Researcher: A phenylalanine sits among the helices of this site, on a FUSC family protein from an unclassified Mesorhizobium. The target sequence is: MSVETALAQLLRMLHRRALNLATLPDDERDPHYDRIRRCCCGAAEHIGQSPDDAAITANSMVEFTRAMVGIIEARHE

The starting design is an 83-residue minibinder: MTLEELVAENFEKKYPDFLAMMTPEQRKEFIKTVAKLVEATEAGDEEKEQKYYEELLRILLGSEKLSKLFGEGTVHERVKELA

Folding the sequences together gives this model.
């Protein structure tokens, strides 16, 4: 599997997580965002990113997911 | 509000740090592609969804900062653990 295909699957997984998160009350979403952040931070460190760069990566992934949740919510209402 | 405007609002106003890694031209293309992805998902068109995930990645890898973060390693394997 190419790196490009693997990273596209990351975006797909985050999008699918956002679809599920949009079905939860807003006050139940934070533990899921925390898990996404930890997993992405760990993955970034595993591929050799510094802790600071890994935090940026993880935050970017959480921000993408949060934005998608907002879009999904608005489209449902 | 159009879908493209909704996408822009969610990324530009709420989560500007993510977009700051892209040029204005890349941000515009990113927003349009996310809107197309949302439409594909609503239509149940998985082939188009996969196409747009790959296009989003291409835009992100065109950013020097983001390409360095995503261009190597096993992020896919770690993301699978979320499922």

Modeller: That is the target's F64, contacted by binder F11, F18 and F30. All structures and binding effects here are computed rather than measured, and may be mistaken. Each variant alters the best binder so far, the incumbent, and is compared with it.

Researcher: Would a variant with L to Y at position 6, Y to N at 15 and A to L at 83 bind more weakly or more strongly?

Modeller: Far more weakly, by prediction, so the start stays. Binder Y6 keeps target A74 but loses I71 and R75. N15 hydrogen-bonds to the backbone of target E63 but gives up R66 and A67, while binder F18 leaves F64. L83 gains contacts at target R17, R35 and I36, apparently too little compensation. No single substitution can be blamed.

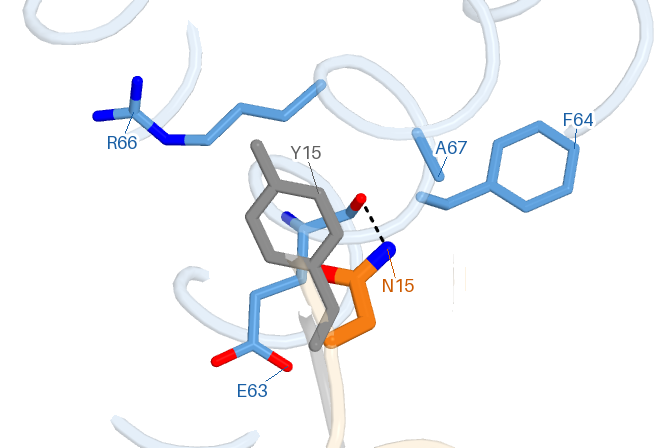
Y to N at position 15 near target E63, F64, R66 and A67, with the old side chain gray, the new orange and target residues blue. Dashes in these pictures mark polar contacts in a single prediction; only those that persist from model to model count as bonds in the text.

Researcher: Is N to I at position 10 favourable or unfavourable?

Modeller: Favourable in the model, and it becomes the incumbent. Both side chains lie against target A67, G70 and I71. That patch is nonpolar, so it probably suits isoleucine better than a polar amide.

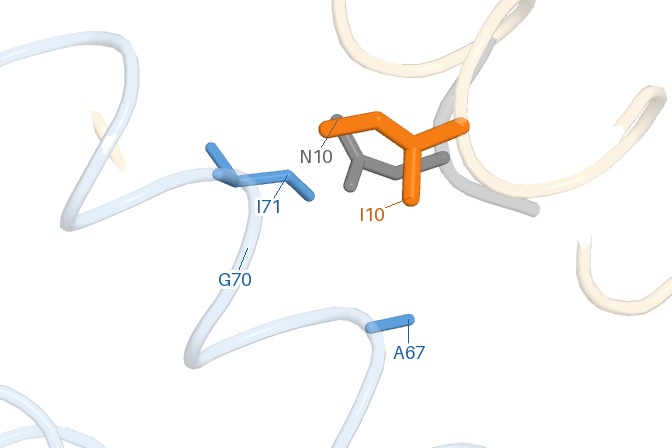
N to I at position 10 beside target A67, G70 and I71.

Researcher: Does L to Y at position 82 improve affinity?

Modeller: No, predicted affinity is steady, so leucine stays. Tyrosine keeps target C39 but loses R35, I36 and a backbone hydrogen bond with R17, suggesting some latitude at this end of the binder.

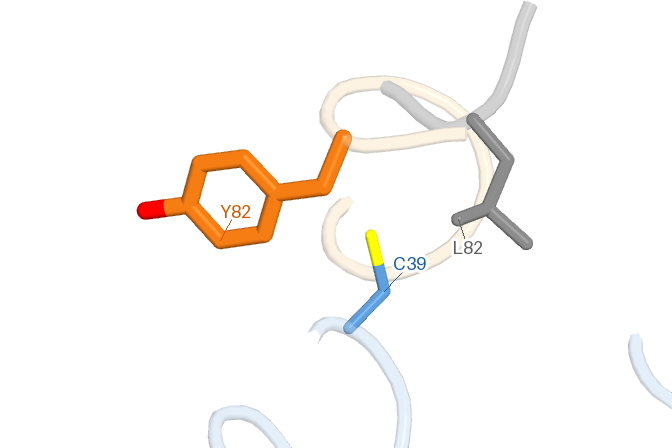
L to Y at position 82 near target C39, with the old binder laid onto the new pose.

Researcher: Is the effect of K to R at position 80 positive, negative or null?

Modeller: Null, as computed, and lysine remains. Either positive side chain only grazes target M13.

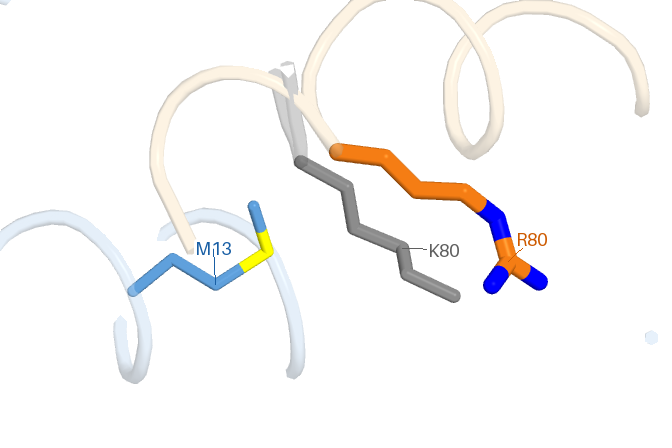
K to R at position 80 near target M13.

Researcher: Does Y to F at position 15 weaken the interaction?

Modeller: Yes, it is predicted to, so it is dropped. Without its hydroxyl, the ring still meets target E63, R66 and A67, and these contacts do not explain the decline. Elsewhere, the losses include binder K65's backbone hydrogen bond with target Q49.

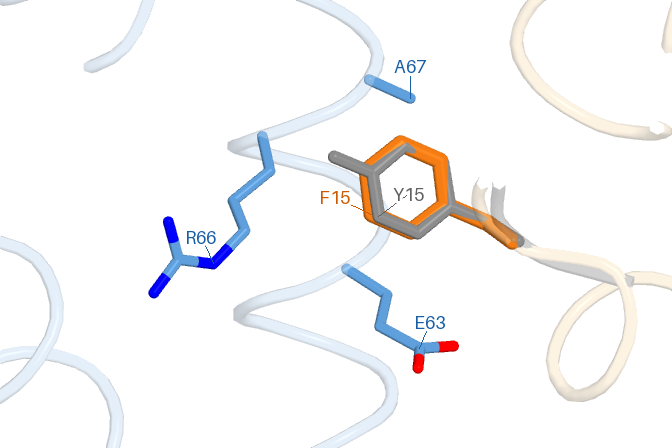
Y to F at position 15 beside target E63, R66 and A67.

Researcher: Would Y to G at position 15, F to L at 18 and R to L at 78 make binding weaker or stronger?

Modeller: Stronger, the model suggests, and all three carry forward. The pose shifts. Position 78 moves from target A43 and H46 to L10 and C40, plausible partners for an uncharged leucine. G15 sheds most of tyrosine's contacts, while L18 keeps target F64 and makes a backbone hydrogen bond with E63. Binder F11 gains target F64, M68 and I71. Better nonpolar packing may be responsible, but the credit belongs to the combination.

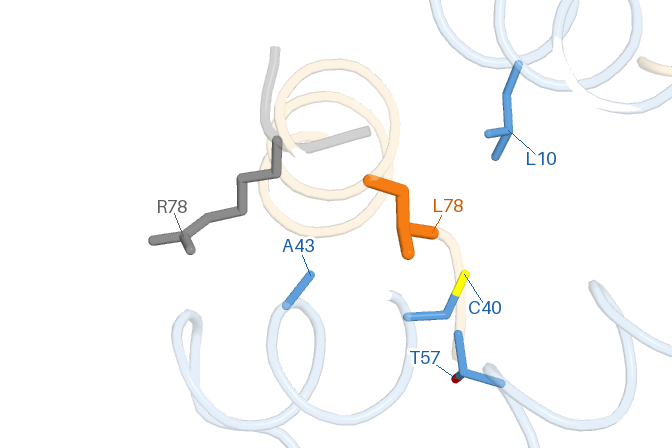
R to L at position 78 among target L10, C40, A43 and T57, with the old binder laid onto the new pose.

Researcher: Are V to L at position 34, E to K at 42 and E to K at 81 favourable together?

Modeller: Unfavourable, by prediction, so none is kept. Binder E42's salt bridge with target R75 gives way to neighbouring positive charges, a likely cost, though not an isolated one. L34 still meets target M68 and K81 rests on A43, but binder F11 loses M68 and I71.

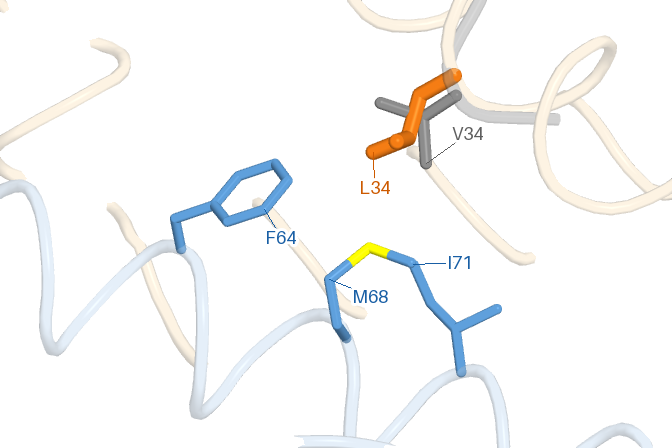
V to L at position 34 near target F64, M68 and I71.

Researcher: Does L to A at position 57 improve affinity?

Modeller: Yes, modelled affinity improves, giving a new incumbent. Alanine retains target E4, L7 and A8. Binder R58 and L61 now reach E4, and binder L60 reaches L7, so the smaller side chain may let its helix settle closer.

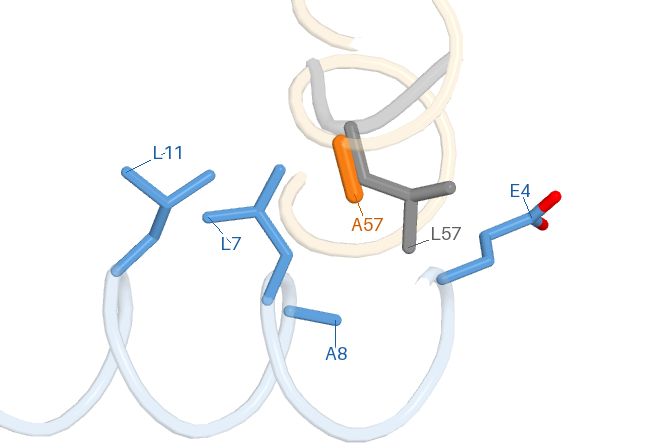
L to A at position 57 beside target E4, L7, A8 and L11.

Researcher: Is K to Y at position 14 positive, negative or null for affinity?

Modeller: Null in the prediction, so lysine stays. The ring lies against target R66 and A67, as lysine does, and finds no new partner.

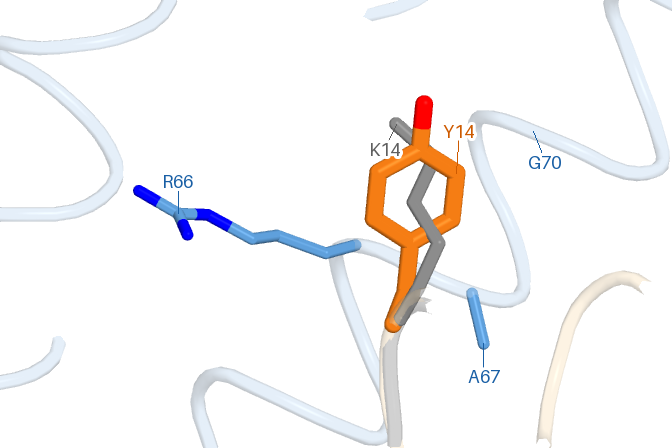
K to Y at position 14 near target R66, A67 and G70.

Researcher: Does G to P at position 73 weaken the interaction?

Modeller: No, the computed interaction is essentially unaffected, and glycine remains. Proline makes fuller contact with target I47, but binder T74 loses that residue, so the changes may cancel.

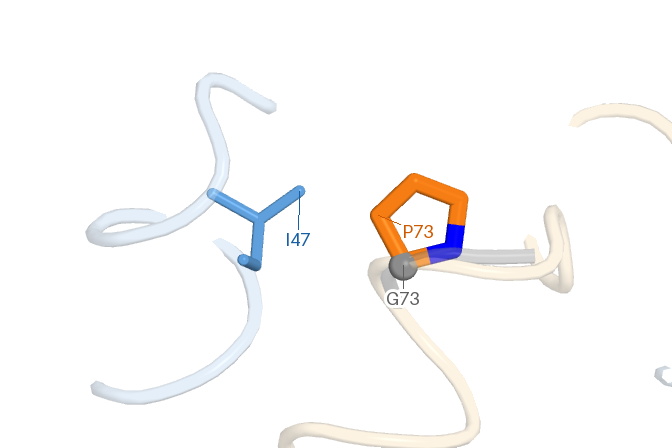
G to P at position 73 beside target I47.

Researcher: Would I to Y at position 10, F to I at 11 and H to L at 76 bind more weakly or more strongly?

Modeller: Probably neither; the predictions are roughly equal and the incumbent holds. Y10 trades target A67 for A74. I11 loses target F64 and M68, and L76 lacks histidine's hydrogen bond to the backbone of target M1. The contacts do not explain why these losses are tolerated.

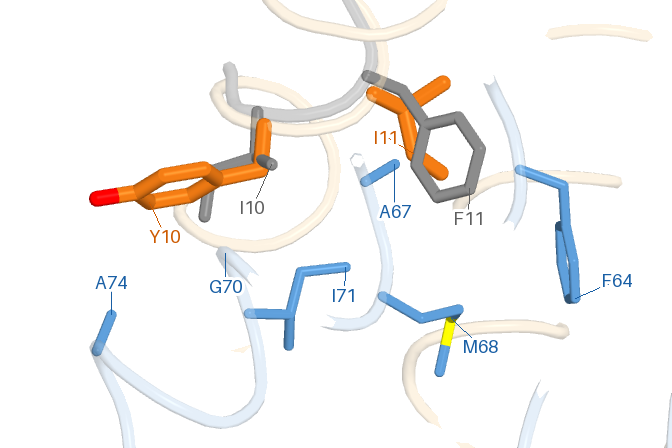
I to Y at position 10 and F to I at 11 near target F64, A67, M68, G70, I71 and A74.

Researcher: Is Y to V at position 53 favourable or unfavourable?

Modeller: Neither; it looks neutral in the model and is not adopted. Tyrosine spans target A8, L11, R12 and H15, hydrogen-bonding to H15, whereas valine reaches only R12. Other binder residues may compensate: T41 now hydrogen-bonds to H15, and E49 forms a salt bridge with R12.

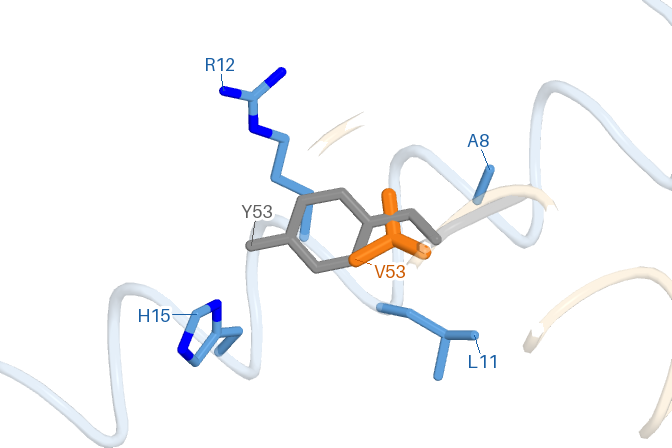
Y to V at position 53 near target A8, L11, R12 and H15.

Researcher: Do V to I at position 38, G to P at 73 and T to L at 74 improve affinity?

Modeller: No, expected affinity is steady, and the incumbent stands. I38 keeps target I71, P73 meets I47, and L74 extends from I47 to A44 and T57. Possibly offsetting this, binder F70 loses target L7, and binder H76 loses its hydrogen bond to target M1.

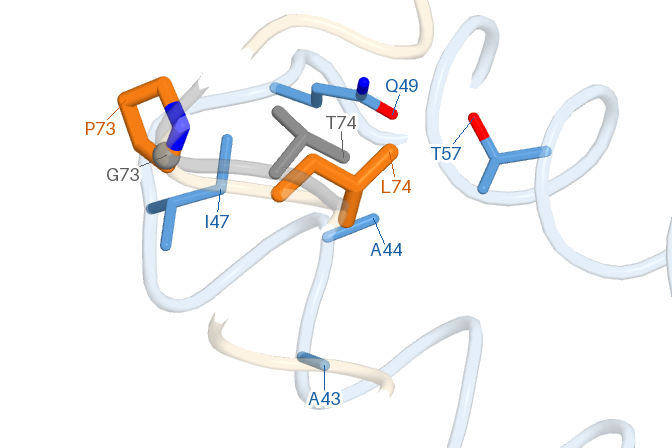
T to L at position 74 and G to P at 73 near target A43, A44, I47, Q49 and T57.

Researcher: Is the joint effect of K to Y at position 14, T to H at 41 and V to A at 79 positive, negative or null?

Modeller: Null, as modelled, so none carries forward. Y14 keeps the same partners, and H41 adds target L19 to H15. A79 only brushes target L10 and M13, where valine sits against both and Q9. Gains and losses may balance.

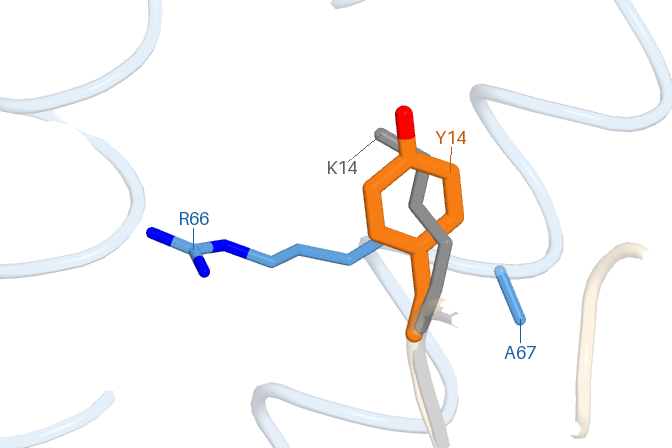
K to Y at position 14 beside target R66 and A67.

Researcher: Does V to F at position 79 weaken the interaction?

Modeller: No, predicted binding is about the same, and valine stays. The ring keeps target Q9 and M13 but loses L10, so extra bulk seems to add little.

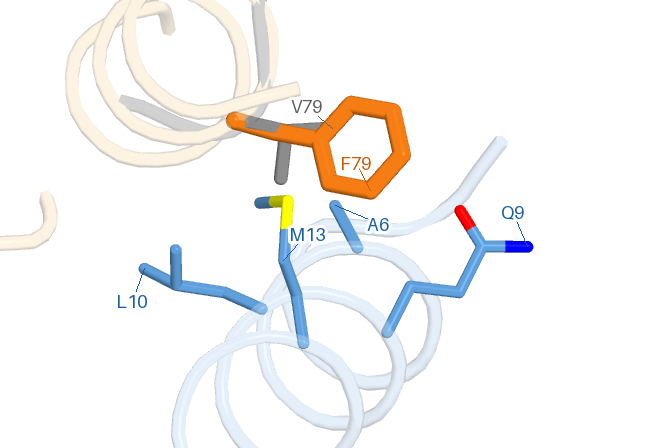
V to F at position 79 near target A6, Q9, L10 and M13.

Researcher: Would I to L at position 10 make binding weaker or stronger?

Modeller: Roughly equal, by prediction, so isoleucine remains. Leucine loses target A67 but still offers G70 and I71 a nonpolar surface, which may be enough.

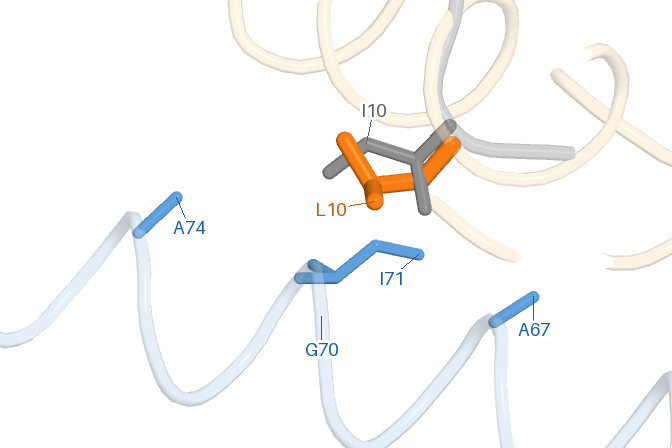
I to L at position 10 beside target A67, G70, I71 and A74.

Researcher: Is L to E at position 3 favourable or unfavourable?

Modeller: It computes as neutral and is not kept. Glutamate preserves the contact with target R75 and adds a salt bridge. That arginine already pairs with binder E42, perhaps limiting the value of another acid.

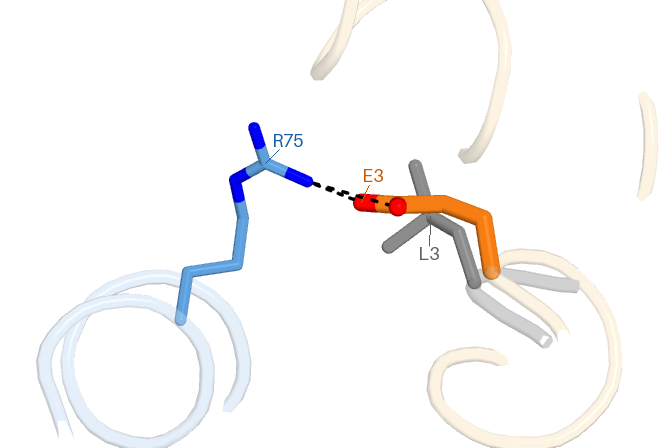
L to E at position 3 beside target R75.

Researcher: Does E to K at position 29 improve affinity?

Modeller: No, predicted affinity holds level, and glutamate stays. Neither side chain has a lasting contact with the target, which probably explains why reversing the charge matters so little.

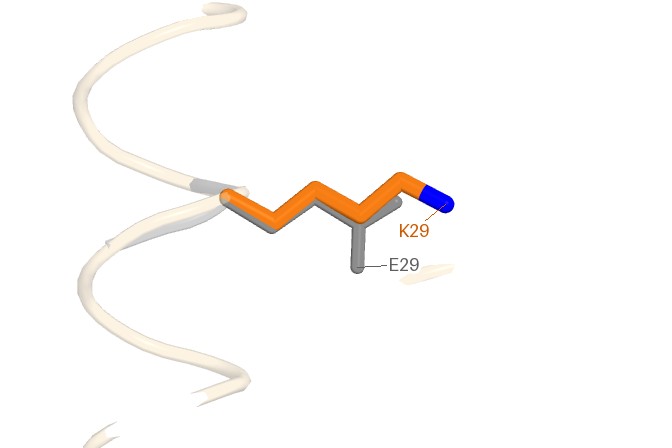
E to K at position 29, with no target residue close enough to draw.

Researcher: Which design is best overall?

Modeller: The one carrying I10, G15, L18, A57 and L78, which is predicted to bind far better than the start, with a confidently modelled interface. Its sequence is: MTLEELVAEIFEKKGPDLLAMMTPEQRKEFIKTVAKLVEATEAGDEEKEQKYYEELARILLGSEKLSKLFGEGTVHELVKELA

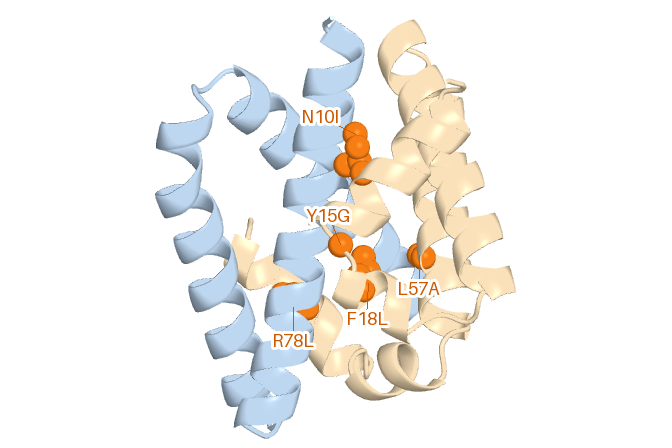
The final complex, with the target pale blue, the binder pale orange and side chains that differ from the start as orange spheres.

Researcher: What does this target want from a binder?

Modeller: The predictions favour well-fitted nonpolar side chains. Against target A67, G70 and I71, position 10 does better with isoleucine than asparagine, and leucine serves about as well. Nearby, binder F11, L18 and F30 cover target F64. On the target's first helix, small A57 is preferred to leucine, with binder L60 and L61 packing alongside. Binder L78 meets target L10 and C40, though its benefit is seen only together with G15 and L18.

They also favour keeping binder E42 acidic opposite target R75. Avoid lysine there, and avoid combining binder Y6, N15 and L83, although both warnings rest on grouped substitutions. At position 15, phenylalanine fares worse than tyrosine, yet glycine is part of the best design, so a ring is not essential. Larger aromatic side chains at 14, 79 or 82, or another acid at 3, bring no predicted gain.